# Changes at the interface between a nanobody and a Dulem virus 194 protein

The starting design was a 113-residue nanobody (VHH) modelled against a nonstructural protein of Dulem virus 194, or possibly one domain of it.

Target: MSNLYVFRDTVSGNTGDVFQAANDAVMRRSCTRSLASASPEIAHDTVVLCIGTLEFDVDNVPIVRSSPPRIALSGSSPDVDLVRDQLMREANRYLFNDGGVDDEA

Starting design: QVQLQESGGGLVQAGGSLRLSCAASGNFLILYLMGWYRQAPGKEREFVAAINYDGNTKYADSVKGRFTISRDNAKNTVYLQMNSLKPEDTAVYYCASILDGYWGQGTQVTVSS

A model of the two together, with the target as the first chain:
Amino acid sequence: MSNLYVFRDTVSGNTGDVFQAANDAVMRRSCTRSLASASPEIAHDTVVLCIGTLEFDVDNVPIVRSSPPRIALSGSSPDVDLVRDQLMREANRYLFNDGGVDDEA
Amino acid sequence: QVQLQESGGGLVQAGGSLRLSCAASGNFLILYLMGWYRQAPGKEREFVAAINYDGNTKYADSVKGRFTISRDNAKNTVYLQMNSLKPEDTAVYYCASILDGYWGQGTQVTVSS
């Protein structure tokens, strides 16, 4: 069983393609990374909605069950800023690894 | 998905200058670490320069003082200003989004003596 999600632009009301993740925690890990790669203005206007579940019957046939949309992640979440800082630190490690690193050579 | 497009390559006399551009397009466009690499015929691809989103830079020793990497975050474009060009700078120059592993198709720079 997995949850079904869409990105939604809260300004235009537009939604993206449906995607699945095992649960909200898995979704948030992936989508927070994606939102951290967006500009802060775009991320602020973006949410991830949970719109239902994907389940399997006794014959392993997929069944989609819709639910009222709920916000499962906001692009204004402080966690997006944390991931931006982590990506910046990774970039800085590449540039300045061991203090200007072997690039001083 | 991000696409990188280089431009500005060409033929130039030794001692001359060129400016390469790399325009990035796609959804969600903050590219935290951008760079330039080059590959001459029969040689391994080598690092030239890198720049993070804040504008901090790193250069290969062979280009320090002659090349300048810069970026315009509003345009999602990275530049390489190449001055005092030498024949050994002749190569295909590639733009890269280093943390994400995206590469451009390359642009030829040829420096004649």

Numbering is sequential along each chain and follows no antibody scheme. The nanobody's CDR1 lay against target residues A36 to I42, with backbone hydrogen bonds from its L29 and I30 to target S37. Side chains from all three CDRs covered a target helix bearing L87, A91, Y94 and L95, and nanobody D100 formed a salt bridge with target R33.

All structures were computed, and any gain, loss or preservation of binding was likewise judged by computation rather than measured. Each step altered the nanobody in the working design, the best found up to that point.

## The face against the target's Y94 helix

In step 1, Y32K+K58R made the modelled interaction much weaker. Nanobody Y32 had hydrogen-bonded to the backbone of target A36 and rested on R84, L87 and M88, while K58 lay against target L95. The variant had no reliable placement. Replacing a ring with a positive charge near target R84 may have been costly, but neither change was tested alone.

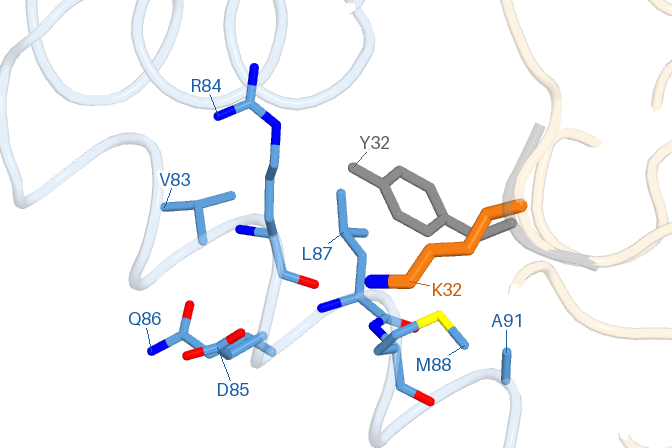
Y32K near target R84, L87 and M88, with the old side chain gray, the new one orange and target residues blue, as in all close-ups. Throughout, dashed lines are the polar contacts of just the one model drawn; some don't hold up in repeat predictions, and the text doesn't count them.

L33T, in step 2, underperformed in silico. The CDR1 leucine had sat against target A91, Y94 and L95, and with threonine the model could not settle on a pose. A shorter, more polar side chain probably covered this hydrophobic patch poorly.

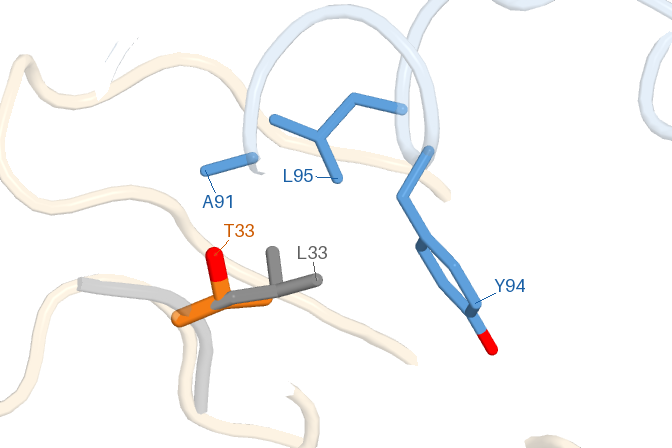
L33T beside target A91, Y94 and L95.

Step 3, N56I, strengthened the modelled interaction and was carried forward. In CDR2, asparagine had touched target F96, whereas isoleucine reached both L95 and F96. Trading a polar amide for hydrocarbon plausibly suited these two nonpolar neighbours.

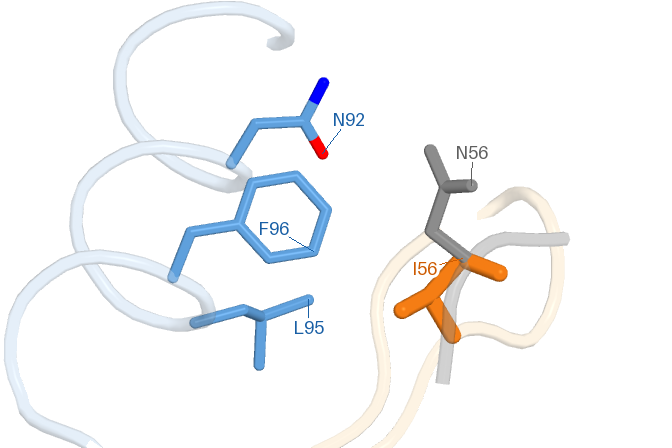
N56I with target N92, L95 and F96.

## CDR1 and CDR3 around target R33 and S37

With F28T in step 4, the nanobody was far less likely to bind, by the model. Its CDR1 phenylalanine had contacted target F7, S34, S37 and A38; threonine made only a backbone hydrogen bond to S39. The nanobody's L29 bond to target S37 and D100 salt bridge also disappeared, suggesting that a bulky hydrophobic residue here supported the wider interface.

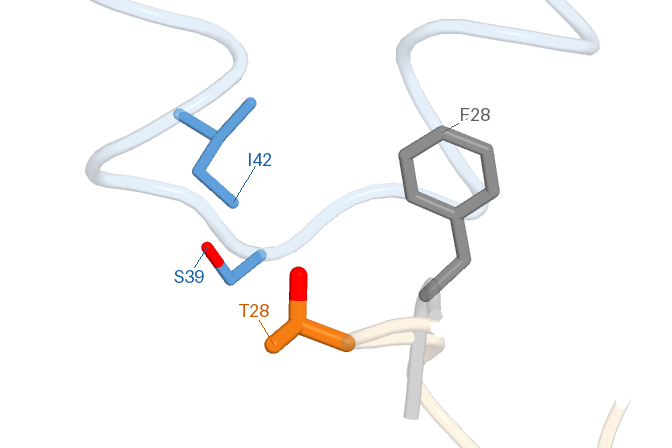
F28T near target S39 and I42.

Step 5, D100S, also weakened the modelled interaction greatly. Serine could not replace the CDR3 aspartate's salt bridge to target R33, and no dependable pose emerged. This arrangement of the complex apparently relied on the charge pair.

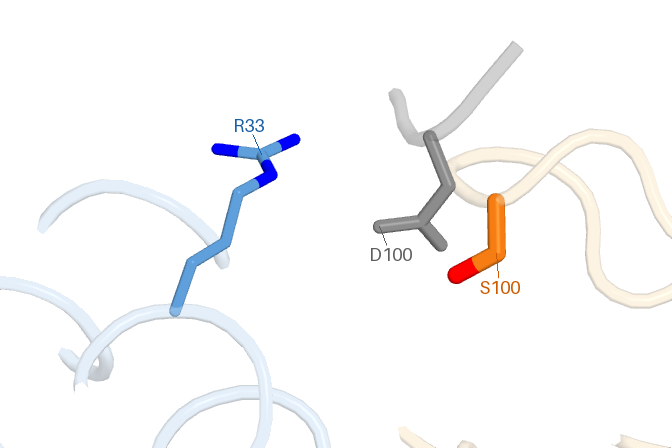
D100S beside target R33.

Y53W+L99F underperformed by a wide margin in silico in step 6. Nanobody Y53 had only grazed target M88, while L99 had met L87, E90 and A91 and bonded through its backbone to target R33. The variant could not be placed with confidence. Either larger side chain might have crowded the interface.

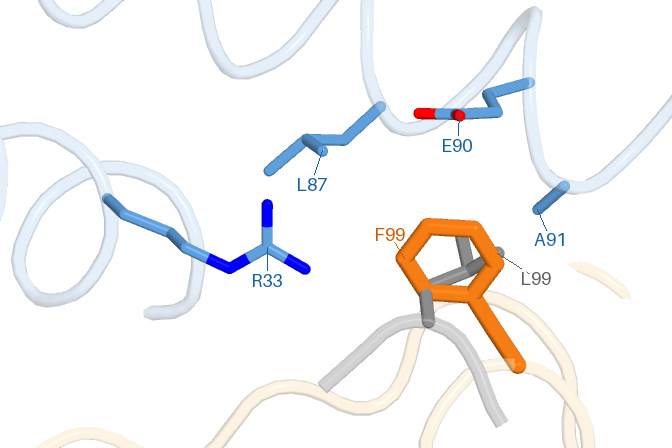
L99F with target R33, L87, E90 and A91.

## CDR2 and CDR3 beside target Y94 and L95

In step 7, T57V+K58Y was less likely to bind, by the model. Nanobody position 57 lost its faint contact with target L95. Tyrosine at 58 still touched L95 but lacked lysine's hydrogen bond to the backbone of target Y94, a possible cost. The pose also shifted, moving nanobody F28 toward target R8 and T15.

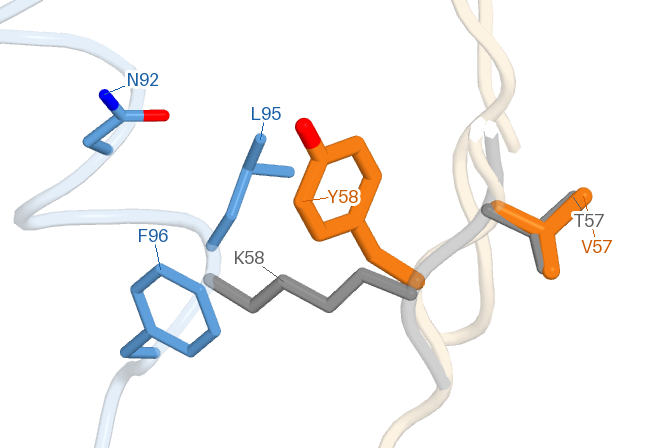
T57V+K58Y near target N92, L95 and F96.

The modelled interaction became much weaker with A50R in step 8. The CDR2 alanine had scarcely reached target Y94 and L95; arginine bonded to the Y94 backbone and leaned on L95. However, the nanobody moved, and its L29 lost the backbone bond to target S37. The long side chain may have fitted only by displacing the binder.

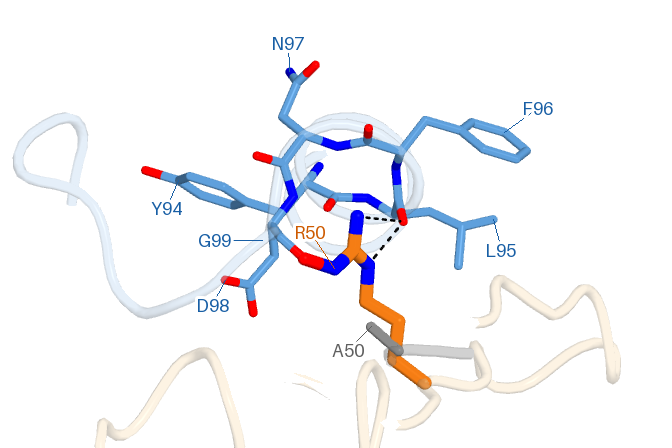
A50R beside target residues Y94 to G99.

Step 9, I56V+I98W, underperformed in silico. Valine kept contact with target F96 but not L95, and tryptophan in CDR3 met target Y94, as isoleucine had. The pose shifted, taking nanobody F28 away from target S34, S37 and A38. The cost could not be assigned to either change.

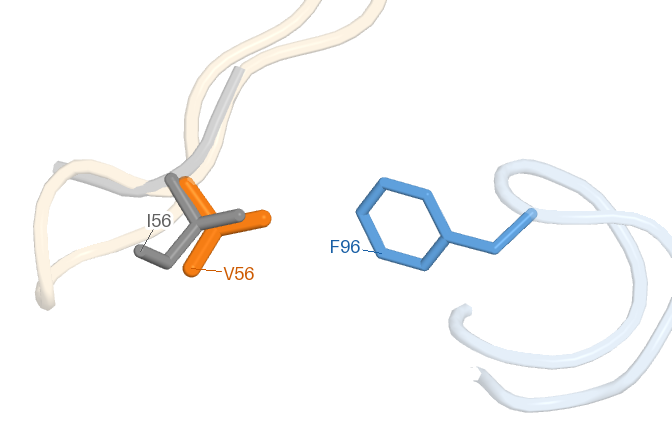
I56V beside target F96.

## CDR1 and its neighbours at target S37 to I42

L31P, in step 10, outperformed the working design in silico and replaced it. The CDR1 leucine had made no lasting target contact, and proline only brushed target S37 and A38, but the pose changed. Nanobody G26 gained a backbone hydrogen bond with target D17, and F28 left target S34, S37 and A38 to meet R8 and D9. Proline restricts the backbone and may have favored this loop arrangement. F28 had moved similarly in steps 7 and 9, so its movement alone did not explain the gain.

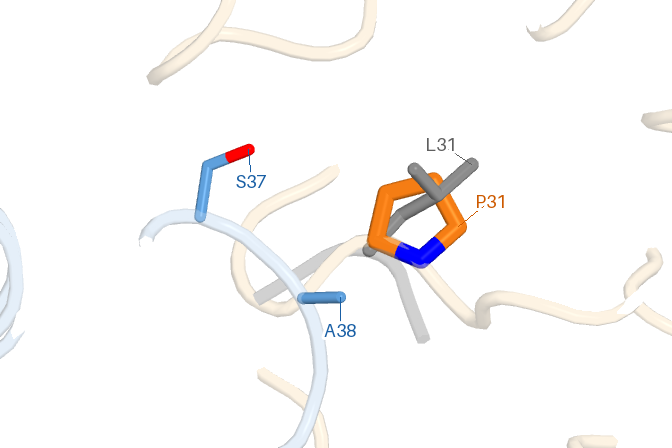
L31P near target S37 and A38.

In step 11, I30F+Y53H weakened the modelled interaction. Phenylalanine retained backbone bonding to target S39 but lost isoleucine's packing against I42. Histidine bonded to target S39, whereas tyrosine had bonded to E41. Either loss could have mattered.

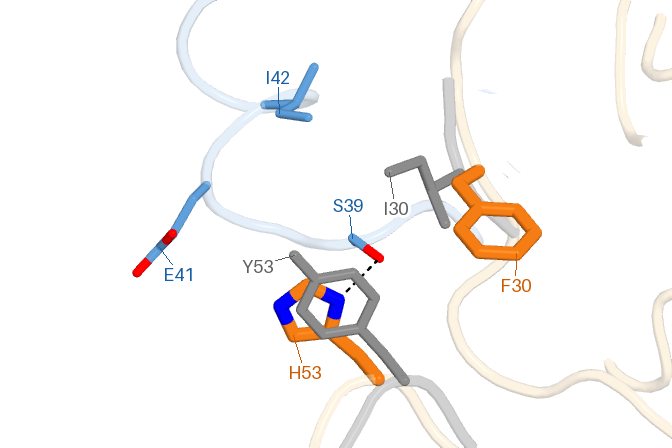
I30F+Y53H with target S39, E41 and I42.

Step 12, L99K, left the nanobody far less likely to bind, by the model. The backbone bond to target R33 survived, but lysine touched Y94 instead of S37, L87 and A91. A charged side chain probably suited this largely nonpolar site poorly.

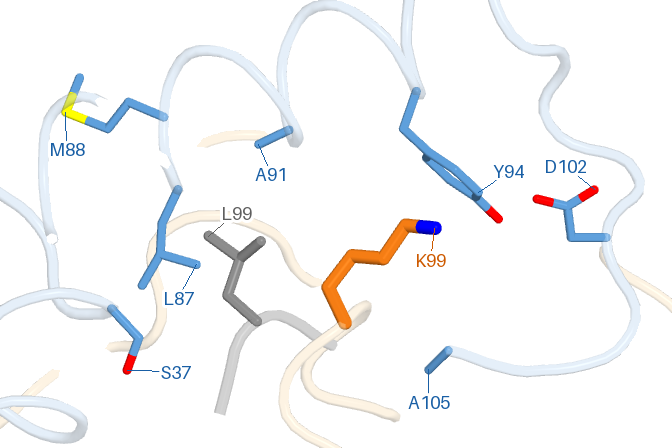
L99K among target S37, L87, A91 and Y94.

With F28L in step 13, the modelled interaction was essentially unchanged, and the working design stood. Phenylalanine had contacted target F7, R8, D9, N14, T15, I42 and T46; leucine met N14, T15 and G16. An aromatic ring therefore seemed dispensable in this pose, although the smaller, polar threonine had fared badly in the earlier one.

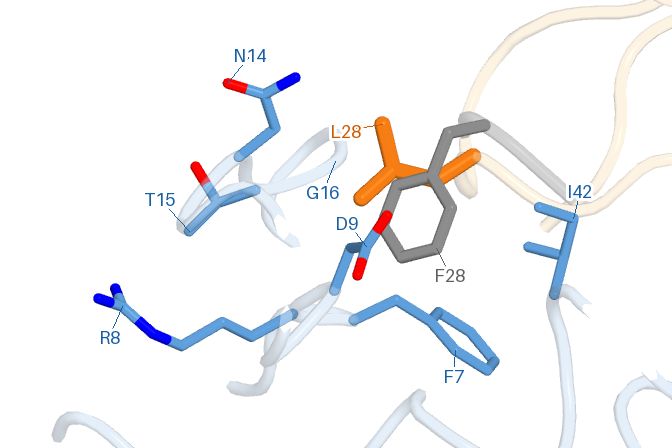
F28L near target F7, R8, D9, N14, T15, G16 and I42.

## Side chains around the interface

Step 14 repeated D100S, which performed about as well as the working design in silico and was not adopted. The aspartate had been hydrogen-bonded to target S37, and serine only skimmed R33 and S37. Unlike in step 5, there was no salt bridge to lose, which may explain the different outcome.

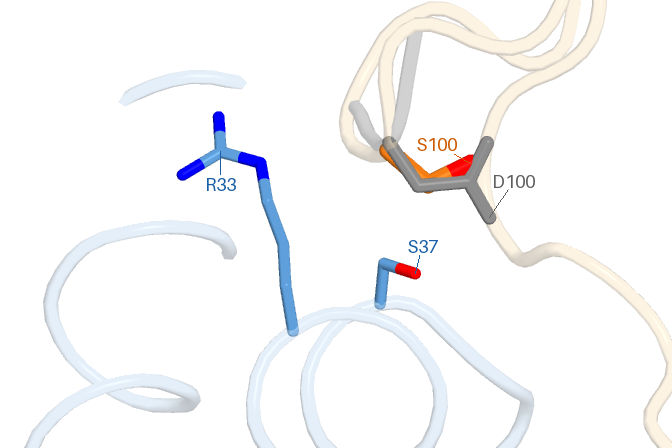
D100S beside target R33 and S37.

I56V alone, in step 15, left the predicted likelihood of binding about level, and isoleucine stayed. Both side chains reached target L95 and F96, so the smaller one appeared sufficient. This cast suspicion on I98W in step 9, although that step had used a different working design.

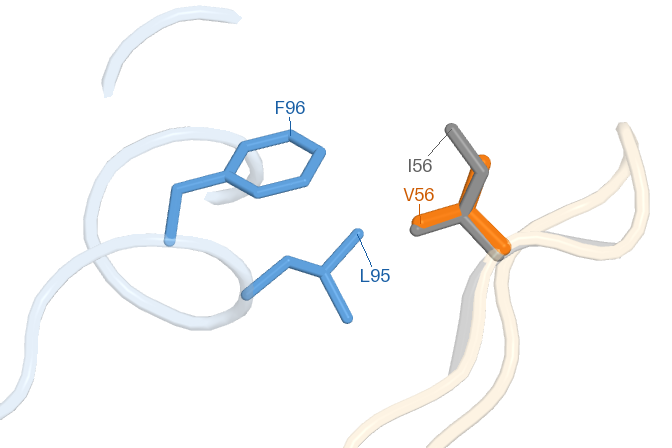
I56V with target L95 and F96.

In step 16, L29W made the modelled interaction far weaker. The CDR1 leucine had nestled among target F7, L35, A38, A43 and T46, and the variant yielded no trustworthy pose. Tryptophan was probably too large for this hydrophobic pocket.

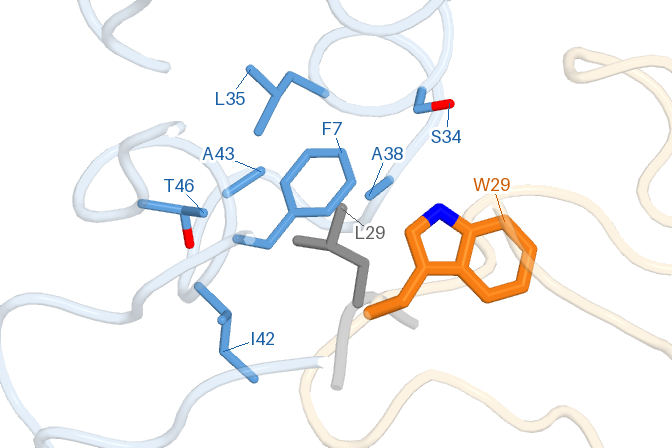
L29W among target F7, L35, A38, A43 and T46.

P31F+K58L underperformed severely in silico in step 17. Phenylalanine found no stable contact, and leucine touched target L95 and D98 without lysine's bond to the Y94 backbone. The pose shifted, separating nanobody G26 from target D17 and F28 from target F7 and R8. This fitted a loop-shaping role for proline, though the accompanying change prevented a firm conclusion.

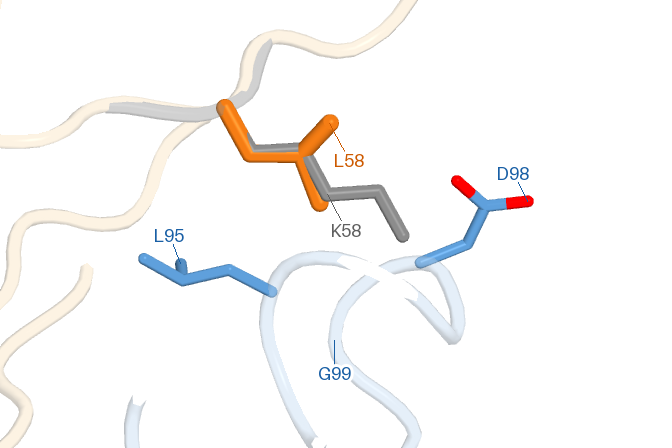
K58L near target L95, D98 and G99.

Step 18, I98V, made little difference to the modelled interaction and was not kept. Valine rested on target Y94 as isoleucine had, suggesting that a modest aliphatic side chain sufficed.

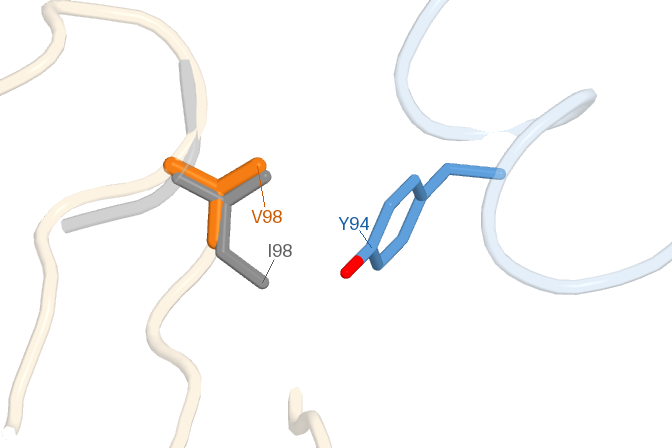
I98V beside target Y94.

In step 19, G101K+Y102K made the nanobody more likely to bind, by the model, and became the working design. In CDR3, glycine had made no consistent contact and tyrosine had just reached target S34. Afterwards, nanobody K101 lay near the like-charged target R33, and K102 had no regular partner. These contacts did not explain the gain, and neither lysine was tested separately.

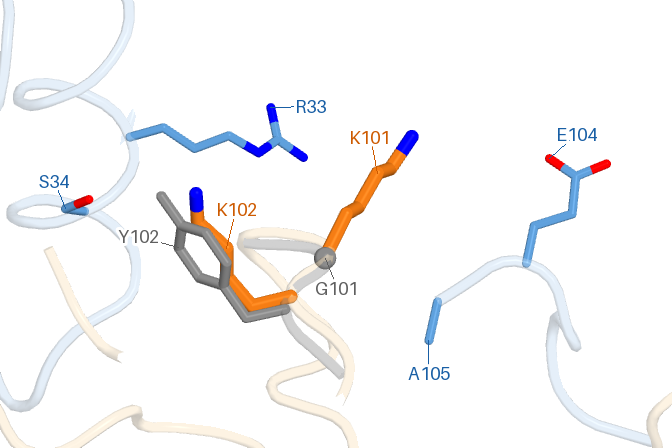
G101K+Y102K with target R33, S34, E104 and A105.

## The final design and the target's preferences

The best design overall carried L31P+N56I+G101K+Y102K. It far outperformed the starting design in silico, and its interface was predicted with confidence.

Final design: QVQLQESGGGLVQAGGSLRLSCAASGNFLIPYLMGWYRQAPGKEREFVAAINYDGITKYADSVKGRFTISRDNAKNTVYLQMNSLKPEDTAVYYCASILDKKWGQGTQVTVSS

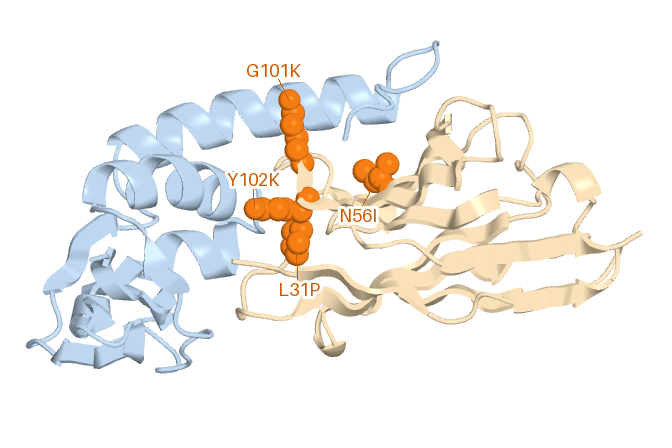
The final complex, with the target pale blue, the nanobody pale orange and side chains differing from the start as orange spheres.

The predictions favored a nanobody that engaged two mainly hydrophobic regions. In the first, its L29 fitted the pocket around target F7, L35 and A43, with phenylalanine or leucine alongside at position 28. Proline at 31 accompanied a pose in which nanobody G26, I30 and Y32 made backbone hydrogen bonds to target D17, S39 and S37, respectively.

In the second, the target helix from L87 to F96, the model favored aliphatic side chains: leucine at nanobody positions 33 and 99, and isoleucine or valine at 56 and 98. Nanobody K58 bonded to the target backbone at the end of this helix. Every variant replacing it fared worse, though each also carried another change. Aspartate at 100 seemed important only while it formed a salt bridge with target R33, and lysines at 101 and 102 were favored as a pair for unclear reasons.

The predictions argued against small polar residues at nanobody positions 28 and 33, a positive charge at 99, and oversized side chains at 29 and 50, where a disturbed pose appeared to cost more than any new contact could repay.